Biochemist: An arginine sits beside a lysine in a loop of our target, a DUF6880 family protein from Aeromonas, and the binder facing it is an antibody Fv.

The target sequence is: MLLLEEVDAWPQLAQRLEQCTDADLQEDLSLLAGSTVRTWSSRLYQQGFIVVAVRLRRQLVANVVNQGKSTYYTGAASDLKKSLDYQAALKVEQEDGERPLCSPQEYLNQLYQQHKRKSSFWEAVRQKLPAITMSASGVQYQAENK

The starting design is: VH: EVKLHQSGAELVNPGASVKISCKAPGYTFADYWMEWVKQRPGHGLEWIGEILPVDGKINYNEKFKDKATFTADTSSNTAYMQLSSLTSDDSAVYYCAKNHFAYWGQGTTVTVSS VL: DIELTQSPSSMYASLGERVTITCKASQDSKSPANWFQQKPGKSPKTLIYHTTQLFDGVPSRFSGSGSGQDYSLIISSLEFEDMGIYYCLQMGEKADTFGGGTKLELK

Predicted starting complex, target first:
């Protein structure tokens, strides 16, 4: 058996995902197992395709939280953490042709306003992500400075 | 600091409708929920519902779903609550609030004459 | 959705006294509690958000605590300007719920 991965498969997958809108990703990824999407995200991150790796993690979070699947909120909080950690590794301007990422703070604000009433999700997030605190207006992300 | 400005007091007949406005600063209007609250004299605060102007999503307290109607106009940064089929039980002070009640309007008194 | 029982409904207290107001939820929603003060003829003002956090400009004599179904607002040393009605709030899955209020009057 050759290994299930080929050297060029990840760049081609990344290119296809870069051309998808978030709505297209949401629809298409809902048909896949979460473990498959997590594997794609991790491997794409390792190969340097950070923007798509973040987008995949954000779609995993959205799939759980939009449907109110409370038994999966701890897993969604872990995917949220990965999305923030991956984006923190993005140190340069996004390359031409990549879909722009909103900042971590912008993403968290949008997520909170859409799901503020899902208190058990936000409790799981606070337990997993000490850098996230509550503010009077919602949530605040404070990445530690070195 | 967010300042919310509500429309003035209303004196209305039973069975009529009234529309209350609430204007917010543009930087907070579209992306944050606008909350609506009722307070009758001698009674506590009662949540009526909320609207998220960016996508028009609305949540009503079931008690008010046939009484209140929310709209929002992002071009003017103004939210509206219409109260229909007014009775004496609708005489109250009505507040708008933003950013999960961090900021409150000054209140609008509605008096339904008998 | 959530019912909030606020106690006491009214009370008298002296200047300098420690005042405790409680709010009990009908169920543990994992939702934090917020606290508001309303003075006569005025809009409510936020005192505490997220159970323990002071809103900007709120004096440090105010504090909040609690978890699960039991939440408290504490005024460590009552001052004249603290007269008014105090409300707790929690978010539920479909609605926000206010407590019934606590009227605080000076002896």

Structural biologist: Every complex we discuss is a model, and every binding outcome is a prediction drawn from those models, with nothing measured. Numbering runs sequentially along each chain, without an antibody scheme, and binder residues carry VH or VL. Your arginine is target R117, and the lysine is target K116.

Biochemist: The first mutant combines VL Y49F, H50T and G92Y. VL Y49 lies against target S135 and A136, VL H50 against R126 and M134, and the VL G92 backbone hydrogen-bonds to R117. Is it predicted to bind more strongly?

Structural biologist: No, it appears to bind far more weakly than the starting design. No reliable pose emerges, so I cannot describe new contacts. A tyrosine may not fit where glycine brings the backbone up to target R117, but any of these substitutions could be responsible.

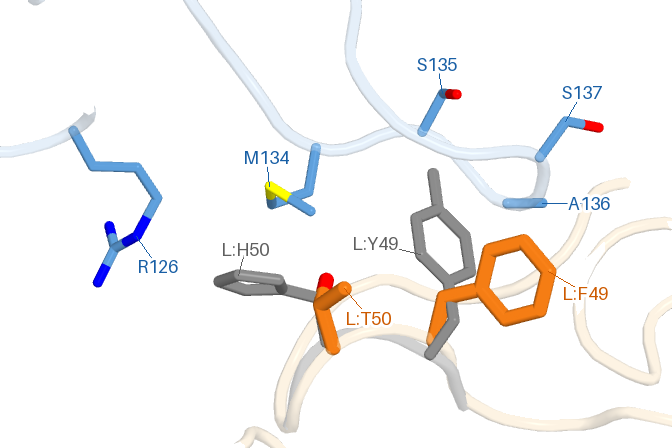
VL Y49F and H50T are overlaid on the earlier pose near target R126, M134, S135 and A136, with old side chains gray, new ones orange and target residues blue. Only one of the repeated predictions is pictured each time, with dashes for its possible hydrogen bonds; the discussion ignores those that don't recur across predictions.

Biochemist: VH L52, in CDR-H2, only grazes target Q114. What happens to affinity with VH L52N?

Structural biologist: Predicted affinity falls sharply. The asparagine finds no stable partner, and VH D55 loses its hydrogen bond to target Q114, though VL M91 gains contact with R117. Leucine's bulk may support this loop in a way that a smaller polar side chain cannot.

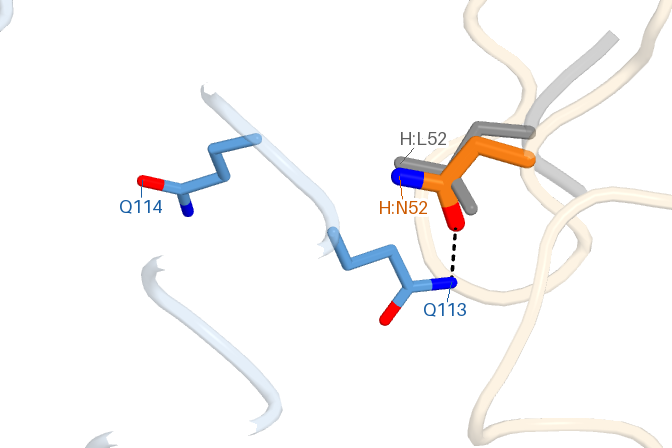
VH L52N is shown with target Q113 and Q114.

Biochemist: In CDR-L3, the backbone of VL A95 hydrogen-bonds to target R117. Is VL A95P worth synthesizing for tighter binding?

Structural biologist: No, it is expected to bind much worse. The mutant cannot be placed on the target with confidence. Proline restricts the backbone and lacks an amide hydrogen, so it may distort the loop that receives the arginine.

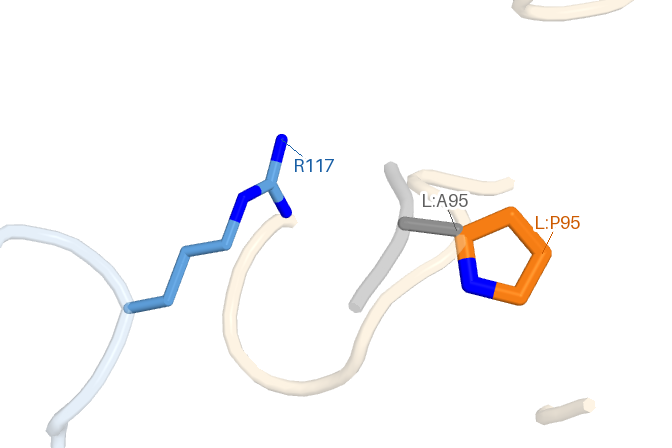
VL A95P is overlaid on the earlier pose beside target R117.

Biochemist: Next come VH L52S, VL S31F and VL F55V. The leucine brushes target Q114, the serine brushes S119, and the phenylalanine rests on A136. Gain, loss or no change?

Structural biologist: A large predicted loss. VL F31 lies against target R117 and S119, and VL V55 still reaches A136, but VH S52 has no lasting contact. VH D55 loses its bond to target Q114, and VH N99 lets go of S137. Shrinking two hydrophobic side chains may outweigh the added packing, though their effects cannot be separated.

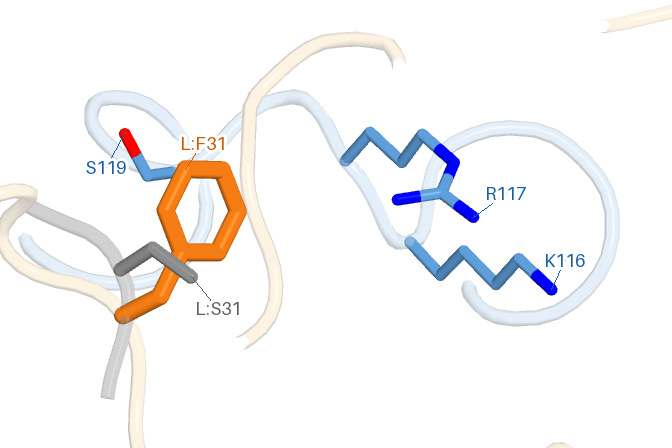
VL S31F is shown with target K116, R117 and S119.

Biochemist: VL S31D changes only that serine at the edge of target S119. Is this mutant predicted to bind more strongly?

Structural biologist: No, it appears weaker, so the starting design remains the running best. The aspartate hydrogen-bonds to target S119 and VL M91 picks up R117, while VH N99 loses its bond to S137. These contacts do not clearly explain the result. Stripping water from a carboxylate may cost more than the new bond returns.

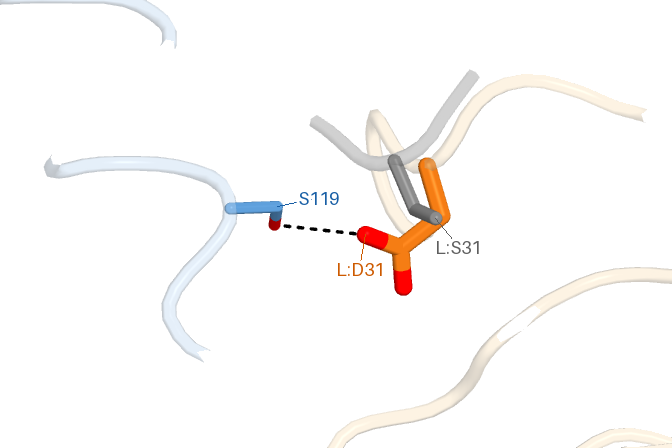
VL S31D is shown with target S119.

Biochemist: Now take VH L52Y, VH H100N and VL S31H. The old residues make only glancing contacts: the leucine with target Q114, the histidine with K116 and A136, and the serine with S119. What happens to affinity?

Structural biologist: Computed affinity rises, and this mutant becomes the running best. VH Y52 settles against target Q113 and Q114. VH N100 contacts target S137 and hydrogen-bonds to its backbone. VL H31 bonds to the backbone of target R117 and lies against R117 and S119. The bond from VH D55 to target Q114 disappears, so it seems dispensable. Turning marginal contacts into close ones probably helps, but no single substitution can take the credit.

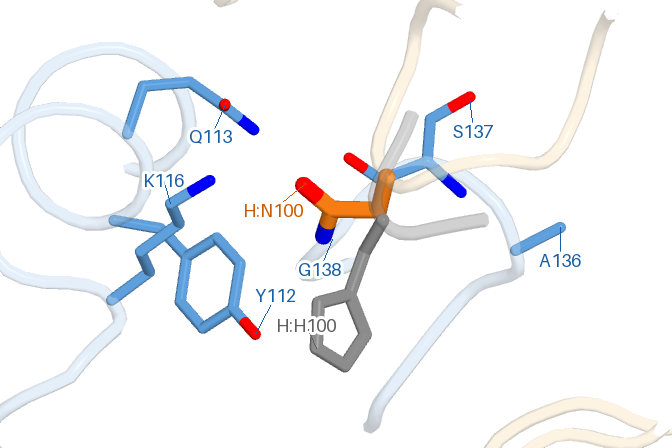
VH H100N is shown with target residues including K116, A136 and S137.

Biochemist: With those three carried forward, VL M91 sits against target K116. Is VL M91F worth making?

Structural biologist: No, it is predicted to bind worse. Phenylalanine still meets target K116, and the VH D31 backbone gains a hydrogen bond to N109, so the contacts leave the drop unexplained. Flexible methionine may fit around the lysine better than a rigid ring does.

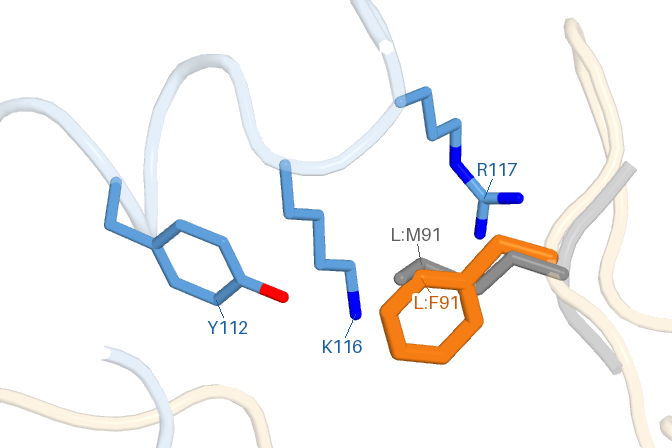
VL M91F is shown with target Y112, K116 and R117.

Biochemist: Consider VH Y52T, VH N99T and VL H31S. The tyrosine covers target Q113 and Q114, the asparagine hydrogen-bonds to S137, and the histidine engages R117 and S119. Gain, loss or no change?

Structural biologist: A large loss in modelled affinity. VH T52 makes no consistent contact, and VL S31 merely skims target S119. VH T99 touches target S137 without the hydrogen bond, and VH N100 loses its packing there. Removing both rings plausibly costs useful surface, although the threonine in CDR-H3 may contribute too.

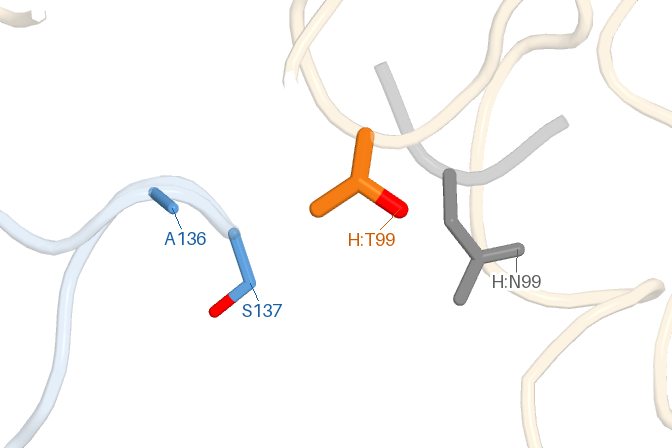
VH N99T is shown with target A136 and S137.

Biochemist: VL K30, in CDR-L1, scarcely reaches target S119. Is VL K30R predicted to bind more strongly?

Structural biologist: Yes, it appears to, and the substitution joins the running best. VL R30 hydrogen-bonds through its backbone to target S119, leans on S120 and forms a salt bridge with E123. Both side chains are positive, so the advantage probably comes from arginine's reach and its broad guanidinium group, which pairs well with a carboxylate.

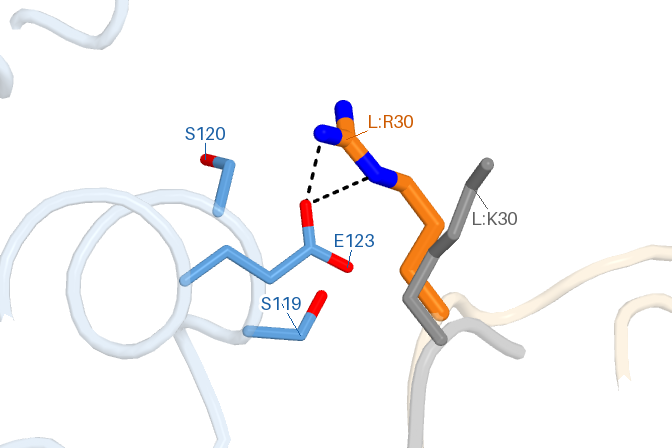
VL K30R is shown with target S119, S120 and E123.

Biochemist: On that background come VH Y32G, VH N99S and VL A95M. The tyrosine rests on target Q113 and S137, the asparagine bonds to S137, and the alanine's backbone bonds to R117. What does affinity do?

Structural biologist: It is predicted to fall steeply. VH G32 hardly meets target Q113, and VH S99 touches S137 without bonding. VL M95 keeps the backbone bond, and VL M91 gains contact with target R117. However, VH A102 leaves target A136, and VL R30 loses its salt bridge. I suspect the missing aromatic ring, but this mutant does not isolate it.

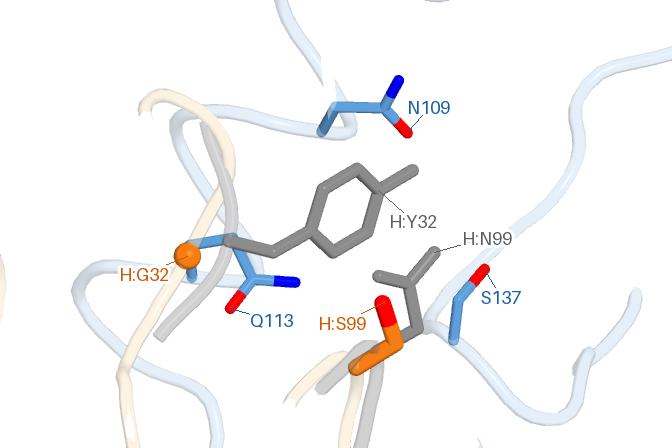
VH Y32G and N99S are shown with target N109, Q113 and S137.

Biochemist: What about VH N99S alone, replacing the asparagine that touches and hydrogen-bonds to target S137? Is it worth synthesizing for tighter binding?

Structural biologist: Probably not; predicted binding looks about unchanged, and the running best keeps asparagine. Serine stays against target S137 without the hydrogen bond, while the VH D31 backbone gains one to N109. Either the lost bond matters little or the new one compensates. The previous mutant's drop therefore likely involves its other substitutions.

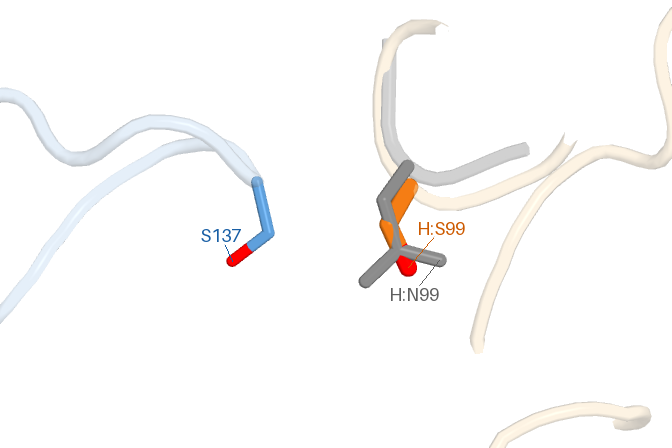
VH N99S is shown with target S137.

Biochemist: VL H50, in CDR-L2, lies against target M134. Gain, loss or no change from VL H50V?

Structural biologist: A predicted loss. Valine still contacts target M134, but VH N99 parts from S137 and VH A102 from A136. The shorter, branched side chain may change how the Fv seats, loosening CDR-H3 on the other chain.

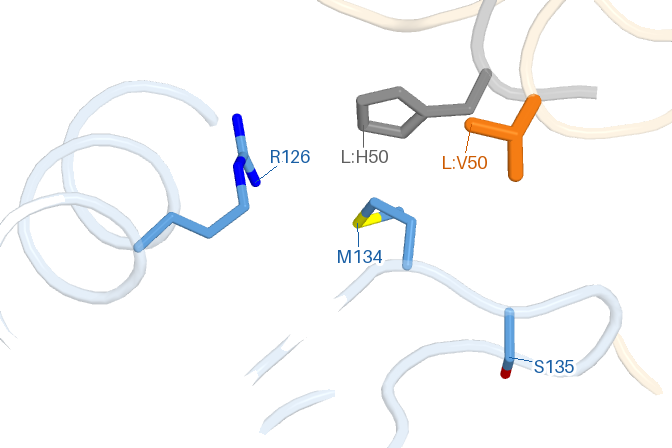
VL H50V is shown with target R126, M134 and S135.

Biochemist: VH N100 hydrogen-bonds to the backbone of target S137. Is VH N100P expected to bind more strongly?

Structural biologist: No, the prediction is weaker binding. Proline nestles against target A136 and S137, but its side chain cannot make that bond, and neighbouring VH N99 loses its hold on S137. The new packing apparently fails to repay the lost polar contacts and the constraint on the loop.

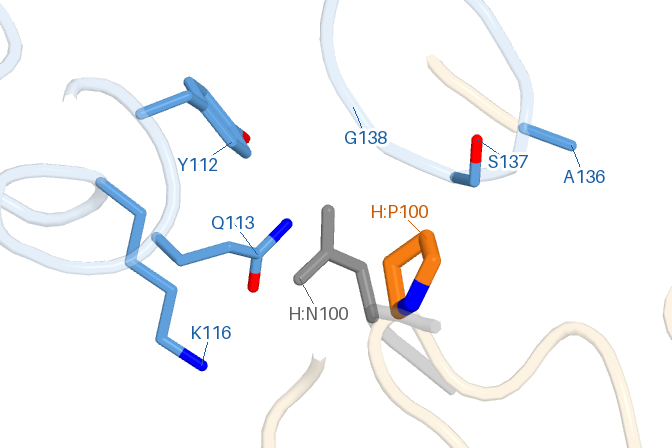
VH N100P is shown with target residues including A136, S137 and G138.

Biochemist: VH E50 forms salt bridges with target K116 and R117. What happens to affinity with VH E50N?

Structural biologist: Computed affinity falls a long way, and there is no trustworthy pose to inspect. Asparagine is shorter and neutral, so it probably deprives both basic residues of a countercharge.

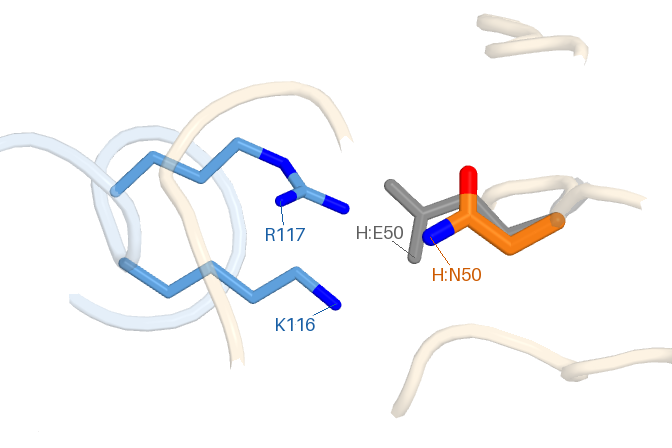
VH E50N is overlaid on the earlier pose beside target K116 and R117.

Biochemist: Which design comes out best overall?

Structural biologist: The one carrying VH L52Y, VH H100N, VL K30R and VL S31H. It is predicted to bind better than the starting design, with moderate confidence in the modelled interface.

Its sequence is: VH: EVKLHQSGAELVNPGASVKISCKAPGYTFADYWMEWVKQRPGHGLEWIGEIYPVDGKINYNEKFKDKATFTADTSSNTAYMQLSSLTSDDSAVYYCAKNNFAYWGQGTTVTVSS VL: DIELTQSPSSMYASLGERVTITCKASQDSRHPANWFQQKPGKSPKTLIYHTTQLFDGVPSRFSGSGSGQDYSLIISSLEFEDMGIYYCLQMGEKADTFGGGTKLELK

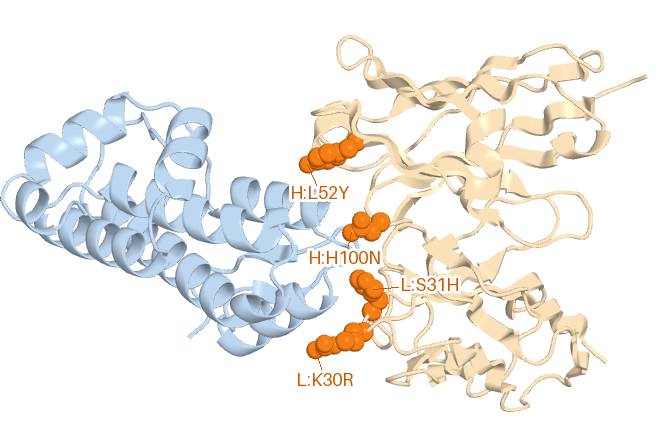
The whole final complex shows the target in pale blue and the binder in pale orange, with side chains that differ from the start as orange spheres.

Biochemist: So what does this target want from a binder?

Structural biologist: The predictions favor acidic partners for target K116 and R117: VH E35 for the lysine, VL D96 for the arginine and VH E50 for both. VH W33 and a flexible VL M91 flank the lysine, while the backbones of VL G92 and A95 hold the arginine.

Around that core, they favor arginine at VL 30 to reach target E123 and, as a set, tyrosine at VH 52 against Q113, histidine at VL 31 beside R117, and asparagine at VH 100 for the S137 backbone. The rings of VH Y32 and VL Y49, H50 and F55 cover target Q113 and the stretch from M134 to S137. VH 99 tolerates serine.

They disfavor neutralizing VH E50, proline at VL 95 or VH 100, a small polar residue at VH 52, aspartate at VL 31, valine at VL 50 and phenylalanine at VL 91.